Engineer: What is the target, and where does the binder begin?

Analyst: The target is a PEBP-like protein from the Elliptochloris clade.
Target sequence: MHSVDPAKEARKPTATSDYPDQLSDTTVALAAAKVIPDVVSRVTDTATLTIEYDGKPEEPTITIAGTDTYTLVMVDPDAPSPDHPKYRFFLHWLVVNIPGVDVNRGEVVTAYMGPSPPKGTHRYVFLLYKQNGRVSAKNPHSRQNFTLHQFTKEHSLGDPAAAVFFYSAPEE
Starting antibody Fv, VH and VL: VH: QVQLVQSGAEVKKPGSSVKVSCKASGGTFSNYAIIWVRQAPGQGLEWMGRILLLYGETNYAQKFQGRVTITADKSTTTAYMELSSLRSEDTAVYYCARENIFDVYGAFDDWGQGTLVTVSS VL: DIQMTQSPSTLSASVGDRVTITCRASQSINSYLAWYQQKPGKAPKLLIYKASTLQSGVPSRFSGSGSGTEFTLTISSLQPDDFATYYCQQDYDSLDTFGQGTKLEIK

Predicted starting complex, target first:
Amino acid sequence: MHSVDPAKEARKPTATSDYPDQLSDTTVALAAAKVIPDVVSRVTDTATLTIEYDGKPEEPTITIAGTDTYTLVMVDPDAPSPDHPKYRFFLHWLVVNIPGVDVNRGEVVTAYMGPSPPKGTHRYVFLLYKQNGRVSAKNPHSRQNFTLHQFTKEHSLGDPAAAVFFYSAPEE
Amino acid sequence: QVQLVQSGAEVKKPGSSVKVSCKASGGTFSNYAIIWVRQAPGQGLEWMGRILLLYGETNYAQKFQGRVTITADKSTTTAYMELSSLRSEDTAVYYCARENIFDVYGAFDDWGQGTLVTVSS
Amino acid sequence: DIQMTQSPSTLSASVGDRVTITCRASQSINSYLAWYQQKPGKAPKLLIYKASTLQSGVPSRFSGSGSGTEFTLTISSLQPDDFATYYCQQDYDSLDTFGQGTKLEIK
């Protein structure tokens, strides 16, 4: 049984007088954990994405606030370990053509694989992209070394509308 | 000492299948990737596929996609490679090798002794 | 698939010579490159990984260099035990492609 501990969430920066242009707390947290720039260059914050694990061995509850068609991507940039992440990005989930808030009505391209970090503390990053039309995607040949930038370019997805991450490590 | 021991030589007819075993010892089995590489007489090394034991993920060379299946049994610390629809061109020595997935830049430092598979009518 | 091209295919040299074998990748593989030595009837033996890091127990006359698309294996002073076939192998993607090999023969 793999558990997720929210207390391991990346620390928020301490507020200072020299903050340039207002940044969202989500953007600050992503930068502090180096999800920006390790995974994406930026997040537009034009949708809301909430992820909840409730002790089940299956996929988490996804809440999307938005009215567009979405692509959801879950990746691990730290596989197999953060010291030597040679499988970056390891693809854990890919769902396209999600109508509004209902992830379960989307087309699953790559089936959900739960966090099972073999060594060290890994970031597990959910990215929500607004689609500009229907996406036709094939399940990648391998979950390892998923080329996220190539995928988003091929499907004209742009920068993610939302991103959420958490840390997970092997249980003792 | 040898840490990967392969099954013995086999002679097969065209159209049949072969399943070669690779028993590992030493280290923690699930921490490894196991690859299969073959070498036809007088030819170079040809990568066939890999299994990541911890993730259960397999990857195959395009040339072998649809004919090769790589599996593993954690309880016996043994990996298997099965090649189907054999042709005379599949006559080769088949090697297994492993790398620790946590090592920097993936190095296959342990190799089995090789298994000769001869395909002839 | 990433293509790995070695040159030369065959190299004749004498004991004491300095030899260089080149490996070229069809796209950048950063430093995810290993070199193997194989003698007839034996499994390959790892010499170098991460393009330039010498495997434990390998003589210091072996060295590797390069990054991106072009890599070299150098033997600074050839010994009788070094007559063998040498392979490069990329570990950048999930397909672990090998070069076609370079046979190093006694002149």
Every structure and binding effect discussed here is computed from structure-based predictions; none has been measured.

Engineer: Step 1 makes two replacements, counting residues sequentially along each chain: VH E to D at position 99, in CDR-H3, and VL S to D at position 94, in CDR-L3. VH E99 forms a salt bridge with target K86, while VL S94 only grazes target S142, Q144 and N145. How would this pair change the binder's engagement with the target?

Analyst: It is predicted to weaken engagement, so the starting design remains the current lead. The model settles on no reliable pose, so the new contacts can't be read. D keeps the charge of E but is shorter, which may suit K86 less well; the second replacement could matter just as much.

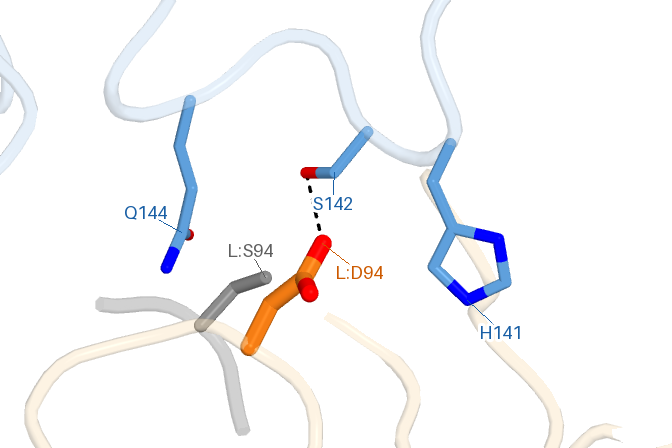
Close-up of VL S94D near target H141, S142 and Q144, with the old side chain in gray, the new one in orange and the target's residues in blue. Dashes in these pictures mark polar contacts in a single prediction; the text follows the consensus of the predictions, so the two can differ.

Engineer: Step 2 stays in CDR-H2: VH T to A at position 58 and VH N to D at position 59. T58 lightly touches target H141, and N59 hydrogen-bonds to target S142 and Q144. What happens to affinity for the target?

Analyst: Affinity is predicted to fall, and the current lead stands. Again the pose is too uncertain to show what replaces those contacts. D brings a negative charge where N was neutral, a possible cause, though the loss can't be assigned to either replacement.

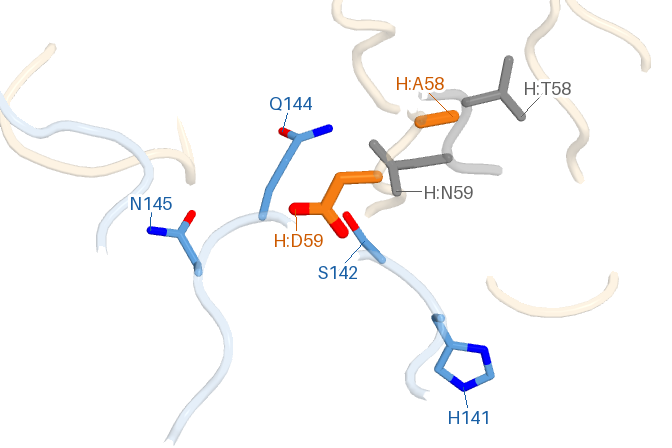
Close-up of VH N59D and T58A near target H141, S142, Q144 and N145.

Engineer: Step 3 has four replacements: VH Y to Q at position 55, VH E to W at position 99, VH F to Y at position 102 and VL S to N at position 94. Y55 packs against target Y87, F90 and P118; F102 against target P80, P118 and K119. E99 and S94 have the roles you described. Would this set strengthen how the binder grips the target?

Analyst: No, it is predicted to weaken the grip by a large margin, and the lead doesn't change. No trustworthy pose emerges. One likely contributor is W99, which has no negative charge to pair with K86, but four simultaneous changes can't be untangled.

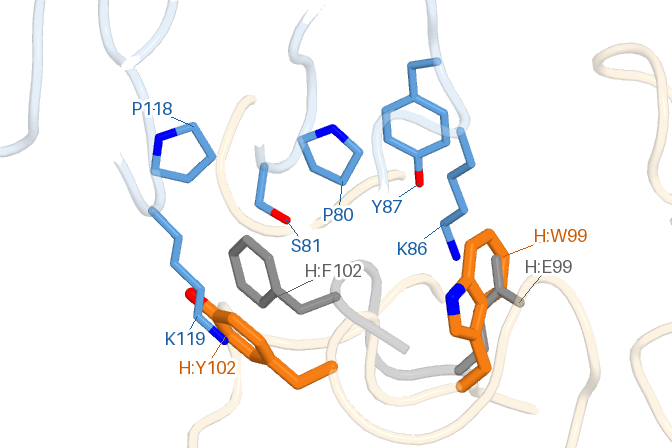
Close-up of VH F102Y and E99W, laid onto the earlier design's pose, near target P80, S81, K86, Y87, P118 and K119.

Engineer: Step 4 swaps mostly one greasy side chain for another, all in VH: L to I at position 52, L to M at position 54, T to V at position 58 and F to L at position 102. L52 packs on target Y87 and Q144, L54 on target P118; T58 and F102 are as before. Does binding to the target go down?

Analyst: No, it is predicted to stay about level, so none of the four is carried forward. I52 keeps both of its partners, M54 moves to target S116, V58 still just brushes H141, and L102 keeps P80 and K119 but loses P118. Elsewhere, Y55 reaches M113 and I101 reaches P118. Similar hydrophobic character probably explains the small net effect.

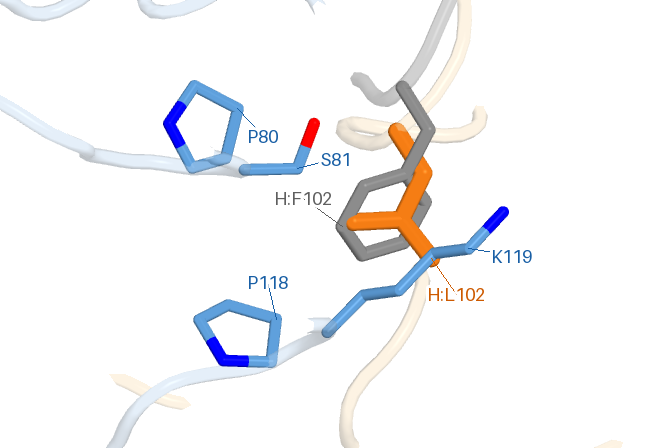
Close-up of VH F102L near target P80, S81, P118 and K119.

Engineer: Step 5 combines VH R to T at position 50, VH N to T at position 59, VH F to W at position 102 and VL S to T at position 94. R50 hydrogen-bonds to target Q144; the other three are familiar. Does this variant lose or gain affinity relative to the current lead?

Analyst: It is predicted to lose a great deal of affinity, and the lead is kept. There is no dependable pose to inspect. T50 is much shorter than R and uncharged, so the link to Q144 may be lost, but the other replacements are equally open to blame.

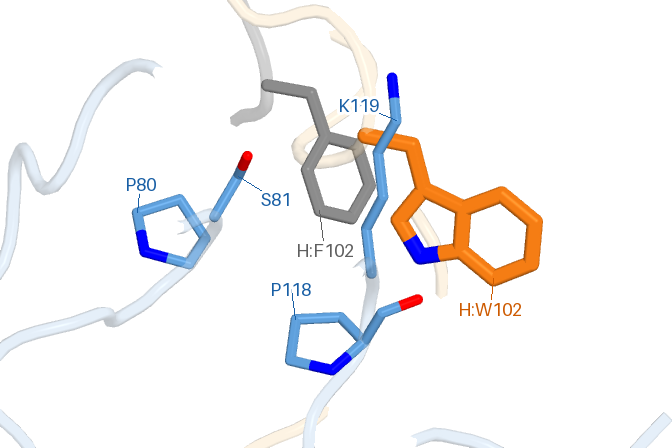
Close-up of VH F102W near target P80, S81, P118 and K119.

Engineer: Step 6 pairs VH Y to L at position 55 with VL S to A at position 94. Y55 still packs on target Y87, F90 and P118, and S94 still has only its light touches. How would this change engagement?

Analyst: It is predicted to strengthen engagement, so both replacements join the current lead. The whole pose shifts. L55 packs on target F90 and M113, while A94 packs on Y87 and Q144 and its backbone hydrogen-bonds to N145. R50 now packs on Y87, despite sitting near the like-charged K86, and E57 packs on F90. In exchange, L54 leaves P118 and N59 loses its hydrogen bonds to S142 and Q144. Small, nonpolar A94 may allow a closer fit, but the pair shares the credit.

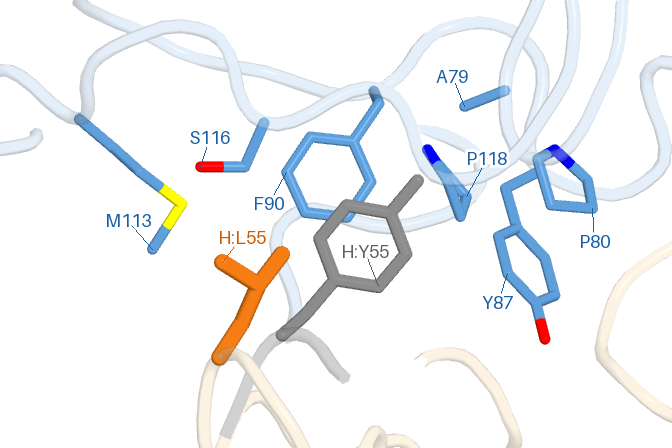
Close-up of VH Y55L near target A79, P80, Y87, F90, M113, S116 and P118.

Engineer: Step 7 puts VH E to D at position 57, in CDR-H2, and VH A to P at position 107, in CDR-H3. E57 packs on target F90 and R143, forms a salt bridge with R143, and hydrogen-bonds to S142 and to the backbone of R143. A107 has no steady target contact. What happens to affinity?

Analyst: Affinity is predicted to rise, and both replacements are carried forward. D57 keeps its packing and the salt bridge, and trades the earlier hydrogen bonds for one to Q144. P107 still makes no steady contact. The retained negative charge fits R143, but the contacts don't show where the gain comes from.

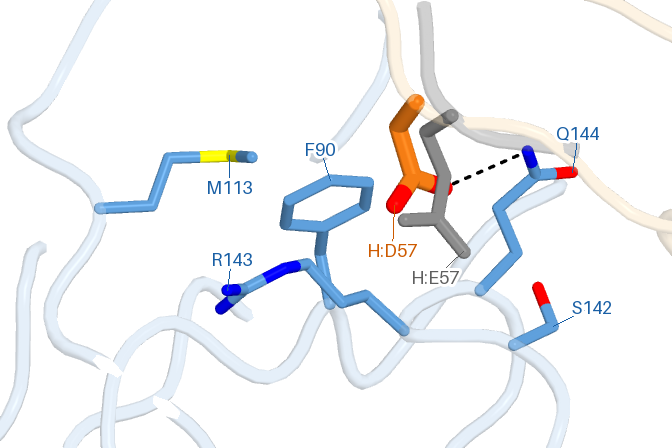
Close-up of VH E57D near target F90, M113, S142, R143 and Q144.

Engineer: Step 8 tries VH L to P at position 52 with VL D to I at position 93, in CDR-L3. L52 now packs on target Y87, F90 and Q144; D93 barely meets K86 and N145. Would this strengthen the grip?

Analyst: No, a much weaker grip is predicted, and the lead stays put. With no convincing pose, the replacements can't be separated. P is smaller than L, so lost hydrophobic contact is one possible reason.

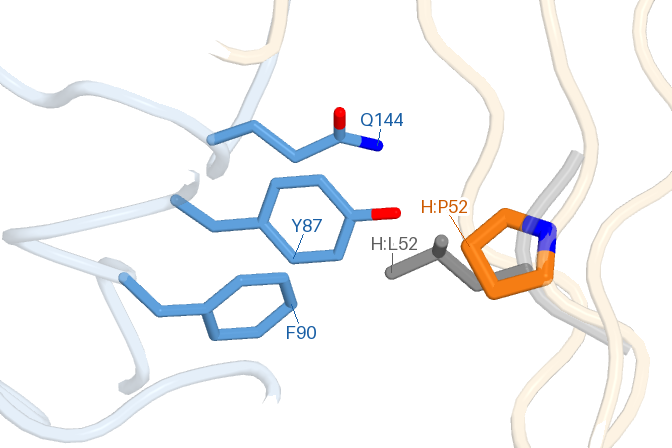
Close-up of VH L52P, laid onto the earlier design's pose, near target Y87, F90 and Q144.

Engineer: Step 9 again takes VH L to P at position 52, now with VH F to M at position 102. L52 is as in the last step, and F102 in the current lead packs only on target K119. Does binding go down?

Analyst: Yes, a decrease is predicted, so neither is adopted. P52 keeps only Y87, and M102 makes a backbone hydrogen bond to K119. D57 loses its packing and salt bridge with R143 but gains a backbone hydrogen bond to Q144. N59 also hydrogen-bonds to Q144, and VL A94 pairs backbone to backbone with K86. The reduced contact at position 52 may outweigh these gains.

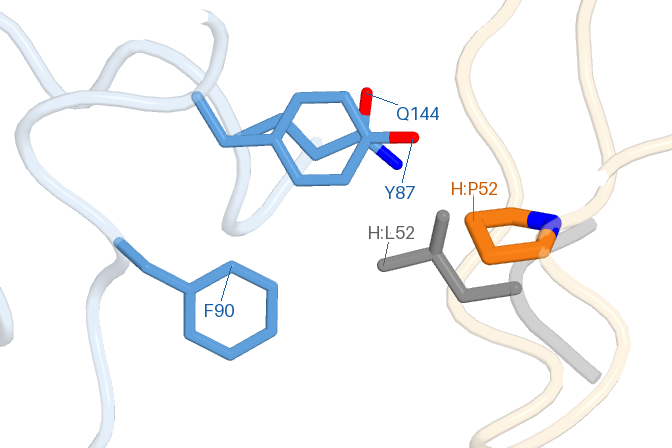
Close-up of VH L52P near target Y87, F90 and Q144.

Engineer: Step 10 changes two CDR-H2 neighbours: VH L to I at position 54 and VH L to Y at position 55. L54 packs on target S116, and L55 on target F90, M113 and S116. Is affinity lost or gained against the current lead?

Analyst: Neither is predicted; the two come out about equal, and the lead keeps both leucines. I54 scarcely meets S116. Y55 keeps its partners, adds H92, and hydrogen-bonds to the backbone of S116. D57 loses F90 and its salt bridge with R143 but hydrogen-bonds to that residue's backbone, and N59 no longer packs on Q144. The gains and losses seem to offset.

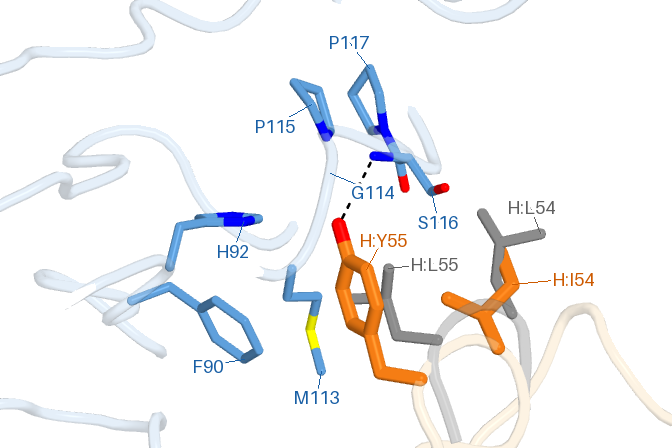
Close-up of VH L55Y and L54I near target F90, H92, M113, G114, P115, S116 and P117.

Engineer: Step 11 brings VH L to S at position 52, VH T to Y at position 58, VL D to S at position 91 and VL D to F at position 93. L52 and D93 are as before. T58 makes a backbone hydrogen bond to target S142; D91, in CDR-L3, makes one to H84 and a salt bridge with K86. How would engagement change?

Analyst: It is predicted to weaken sharply, with the lead unchanged and no reliable pose. S91 can't supply the negative charge that pairs with K86, and S52 is small and polar where L packed. Either could contribute.

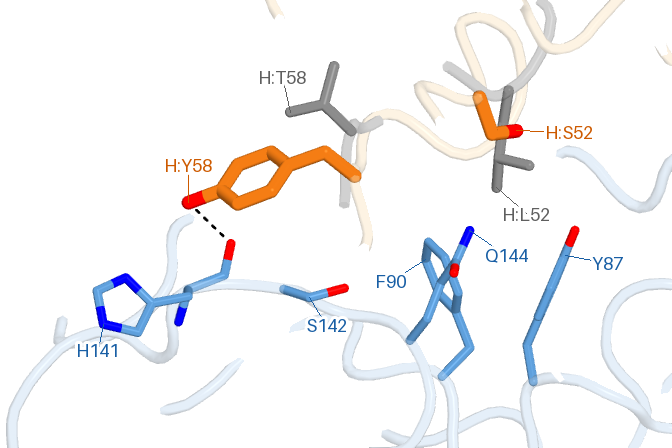
Close-up of VH T58Y and L52S near target Y87, F90, H141, S142 and Q144.

Engineer: Step 12 has VH L to I at position 52, VH D to P at position 103, VL Y to H at position 92 and VL D to Y at position 93. L52 has its usual three partners, D103 lies near the like-charged target D83, Y92 grazes K86, and D93 grazes K86 and N145. What happens to affinity?

Analyst: A large fall is predicted, and nothing is carried forward. Yet I52 loses only F90, P103 gains a backbone hydrogen bond to K119, H92 and Y93 keep their light touches, and VH Y105 newly meets H84 and K86. These contacts don't explain so large a drop.

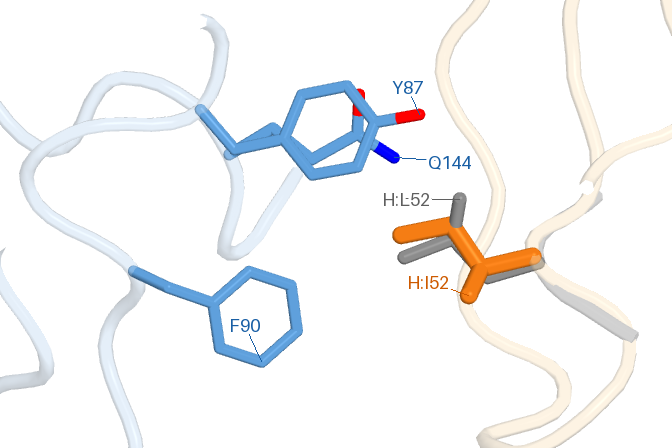
Close-up of VH L52I near target Y87, F90 and Q144.

Engineer: Step 13 combines VH L to P at position 52, VH L to Y at position 55, VH F to M at position 102 and VL D to I at position 93. The old residues' contacts are those already given for the current lead. Would this strengthen the grip?

Analyst: Yes, stronger binding is predicted, and all four enter the lead. P52 packs on Y87 and Q144; Y55 on P80, Y87, F90 and P118; M102 packs on P118 and makes a backbone hydrogen bond to K119. I93 still touches little. D57 loses its salt bridge with R143 but packs on S142 and hydrogen-bonds to the backbone of R143 and, through its own backbone, to Q144. R50 and N59 lose contact with Q144. Broad, aromatic Y55 may make up for the smaller P52, but only the combination is shown to help.

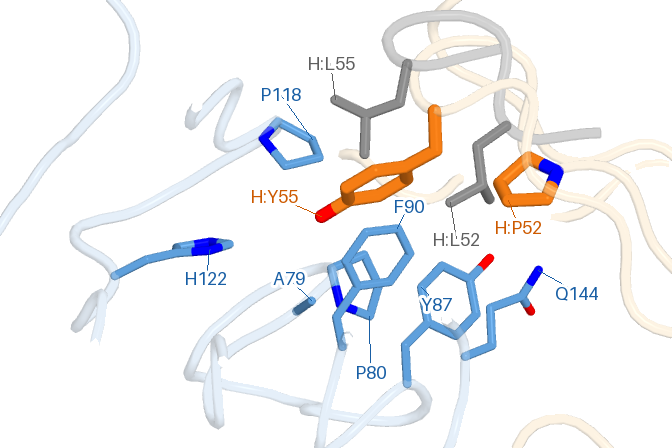
Close-up of VH L55Y and L52P near target A79, P80, Y87, F90, P118, H122 and Q144.

Engineer: Step 14 places VH T to I at position 58 and VL Y to R at position 32, in CDR-L1. T58 makes a backbone hydrogen bond to target S142; Y32 packs on H84 and hydrogen-bonds to the backbone of D83. Does binding go down?

Analyst: Yes, steeply, according to the prediction, and the lead is kept. The pose isn't reliable. R lacks the aromatic ring that packs on H84, a plausible cause, though I58 is not excluded.

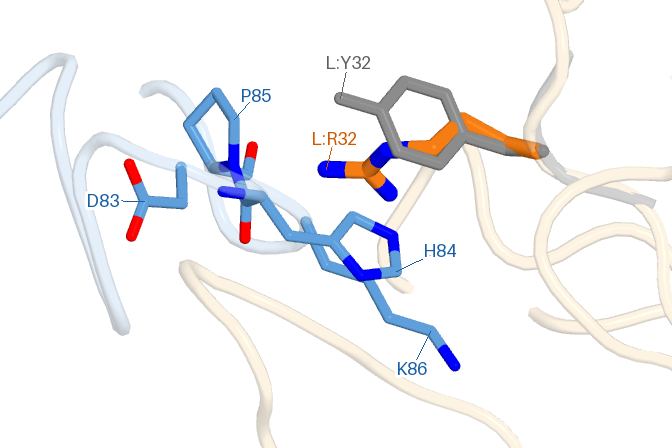
Close-up of VL Y32R, laid onto the earlier design's pose, near target D83, H84, P85 and K86.

Engineer: Which design stands as the overall best?

Analyst: The one from step 13, predicted to bind far more strongly than the start. It differs by VH L52P, E57D, F102M and A107P, and VL D93I and S94A; VH position 55 is Y again.
Final design, VH and VL: VH: QVQLVQSGAEVKKPGSSVKVSCKASGGTFSNYAIIWVRQAPGQGLEWMGRIPLLYGDTNYAQKFQGRVTITADKSTTTAYMELSSLRSEDTAVYYCARENIMDVYGPFDDWGQGTLVTVSS VL: DIQMTQSPSTLSASVGDRVTITCRASQSINSYLAWYQQKPGKAPKLLIYKASTLQSGVPSRFSGSGSGTEFTLTISSLQPDDFATYYCQQDYIALDTFGQGTKLEIK

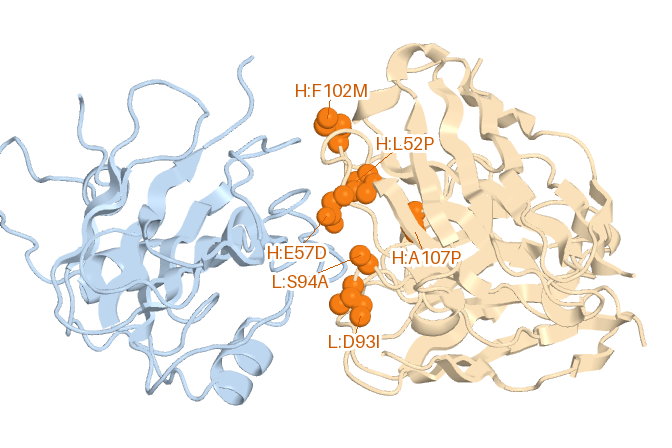
The whole final complex, with the target in pale blue, the binder in pale orange and the side chains that differ from the start as orange spheres.

Engineer: What does this target want from a binder?

Analyst: The predictions favor a hydrophobic patch flanked by charge pairs. VH 55 should be large and able to pack on F90: both Y and L appear in strong designs, while polar Q appears only in a failing set. VH 52, 54 and 102 also favor nonpolar side chains, but P52 and M102 depend on their surroundings, since together they lose in step 9 and win in step 13.

Around K86, the favored side chains are acidic: VH E99, VL D91 and VL D96. Sets that shorten E99 or remove the charge at 99 or 91 do worse. VH 57 favors a compact acid, D, beside S142, R143 and Q144. VL 94 favors small, nonpolar A; D, N and T there appear only in losing sets. VL Y32 is best kept for H84 and D83.

What to avoid is losing those acids, putting polar residues into the hydrophobic patch, or assuming that a replacement acts the same in every background. Most of these replacements came in groups, so each lesson is a lead to test singly.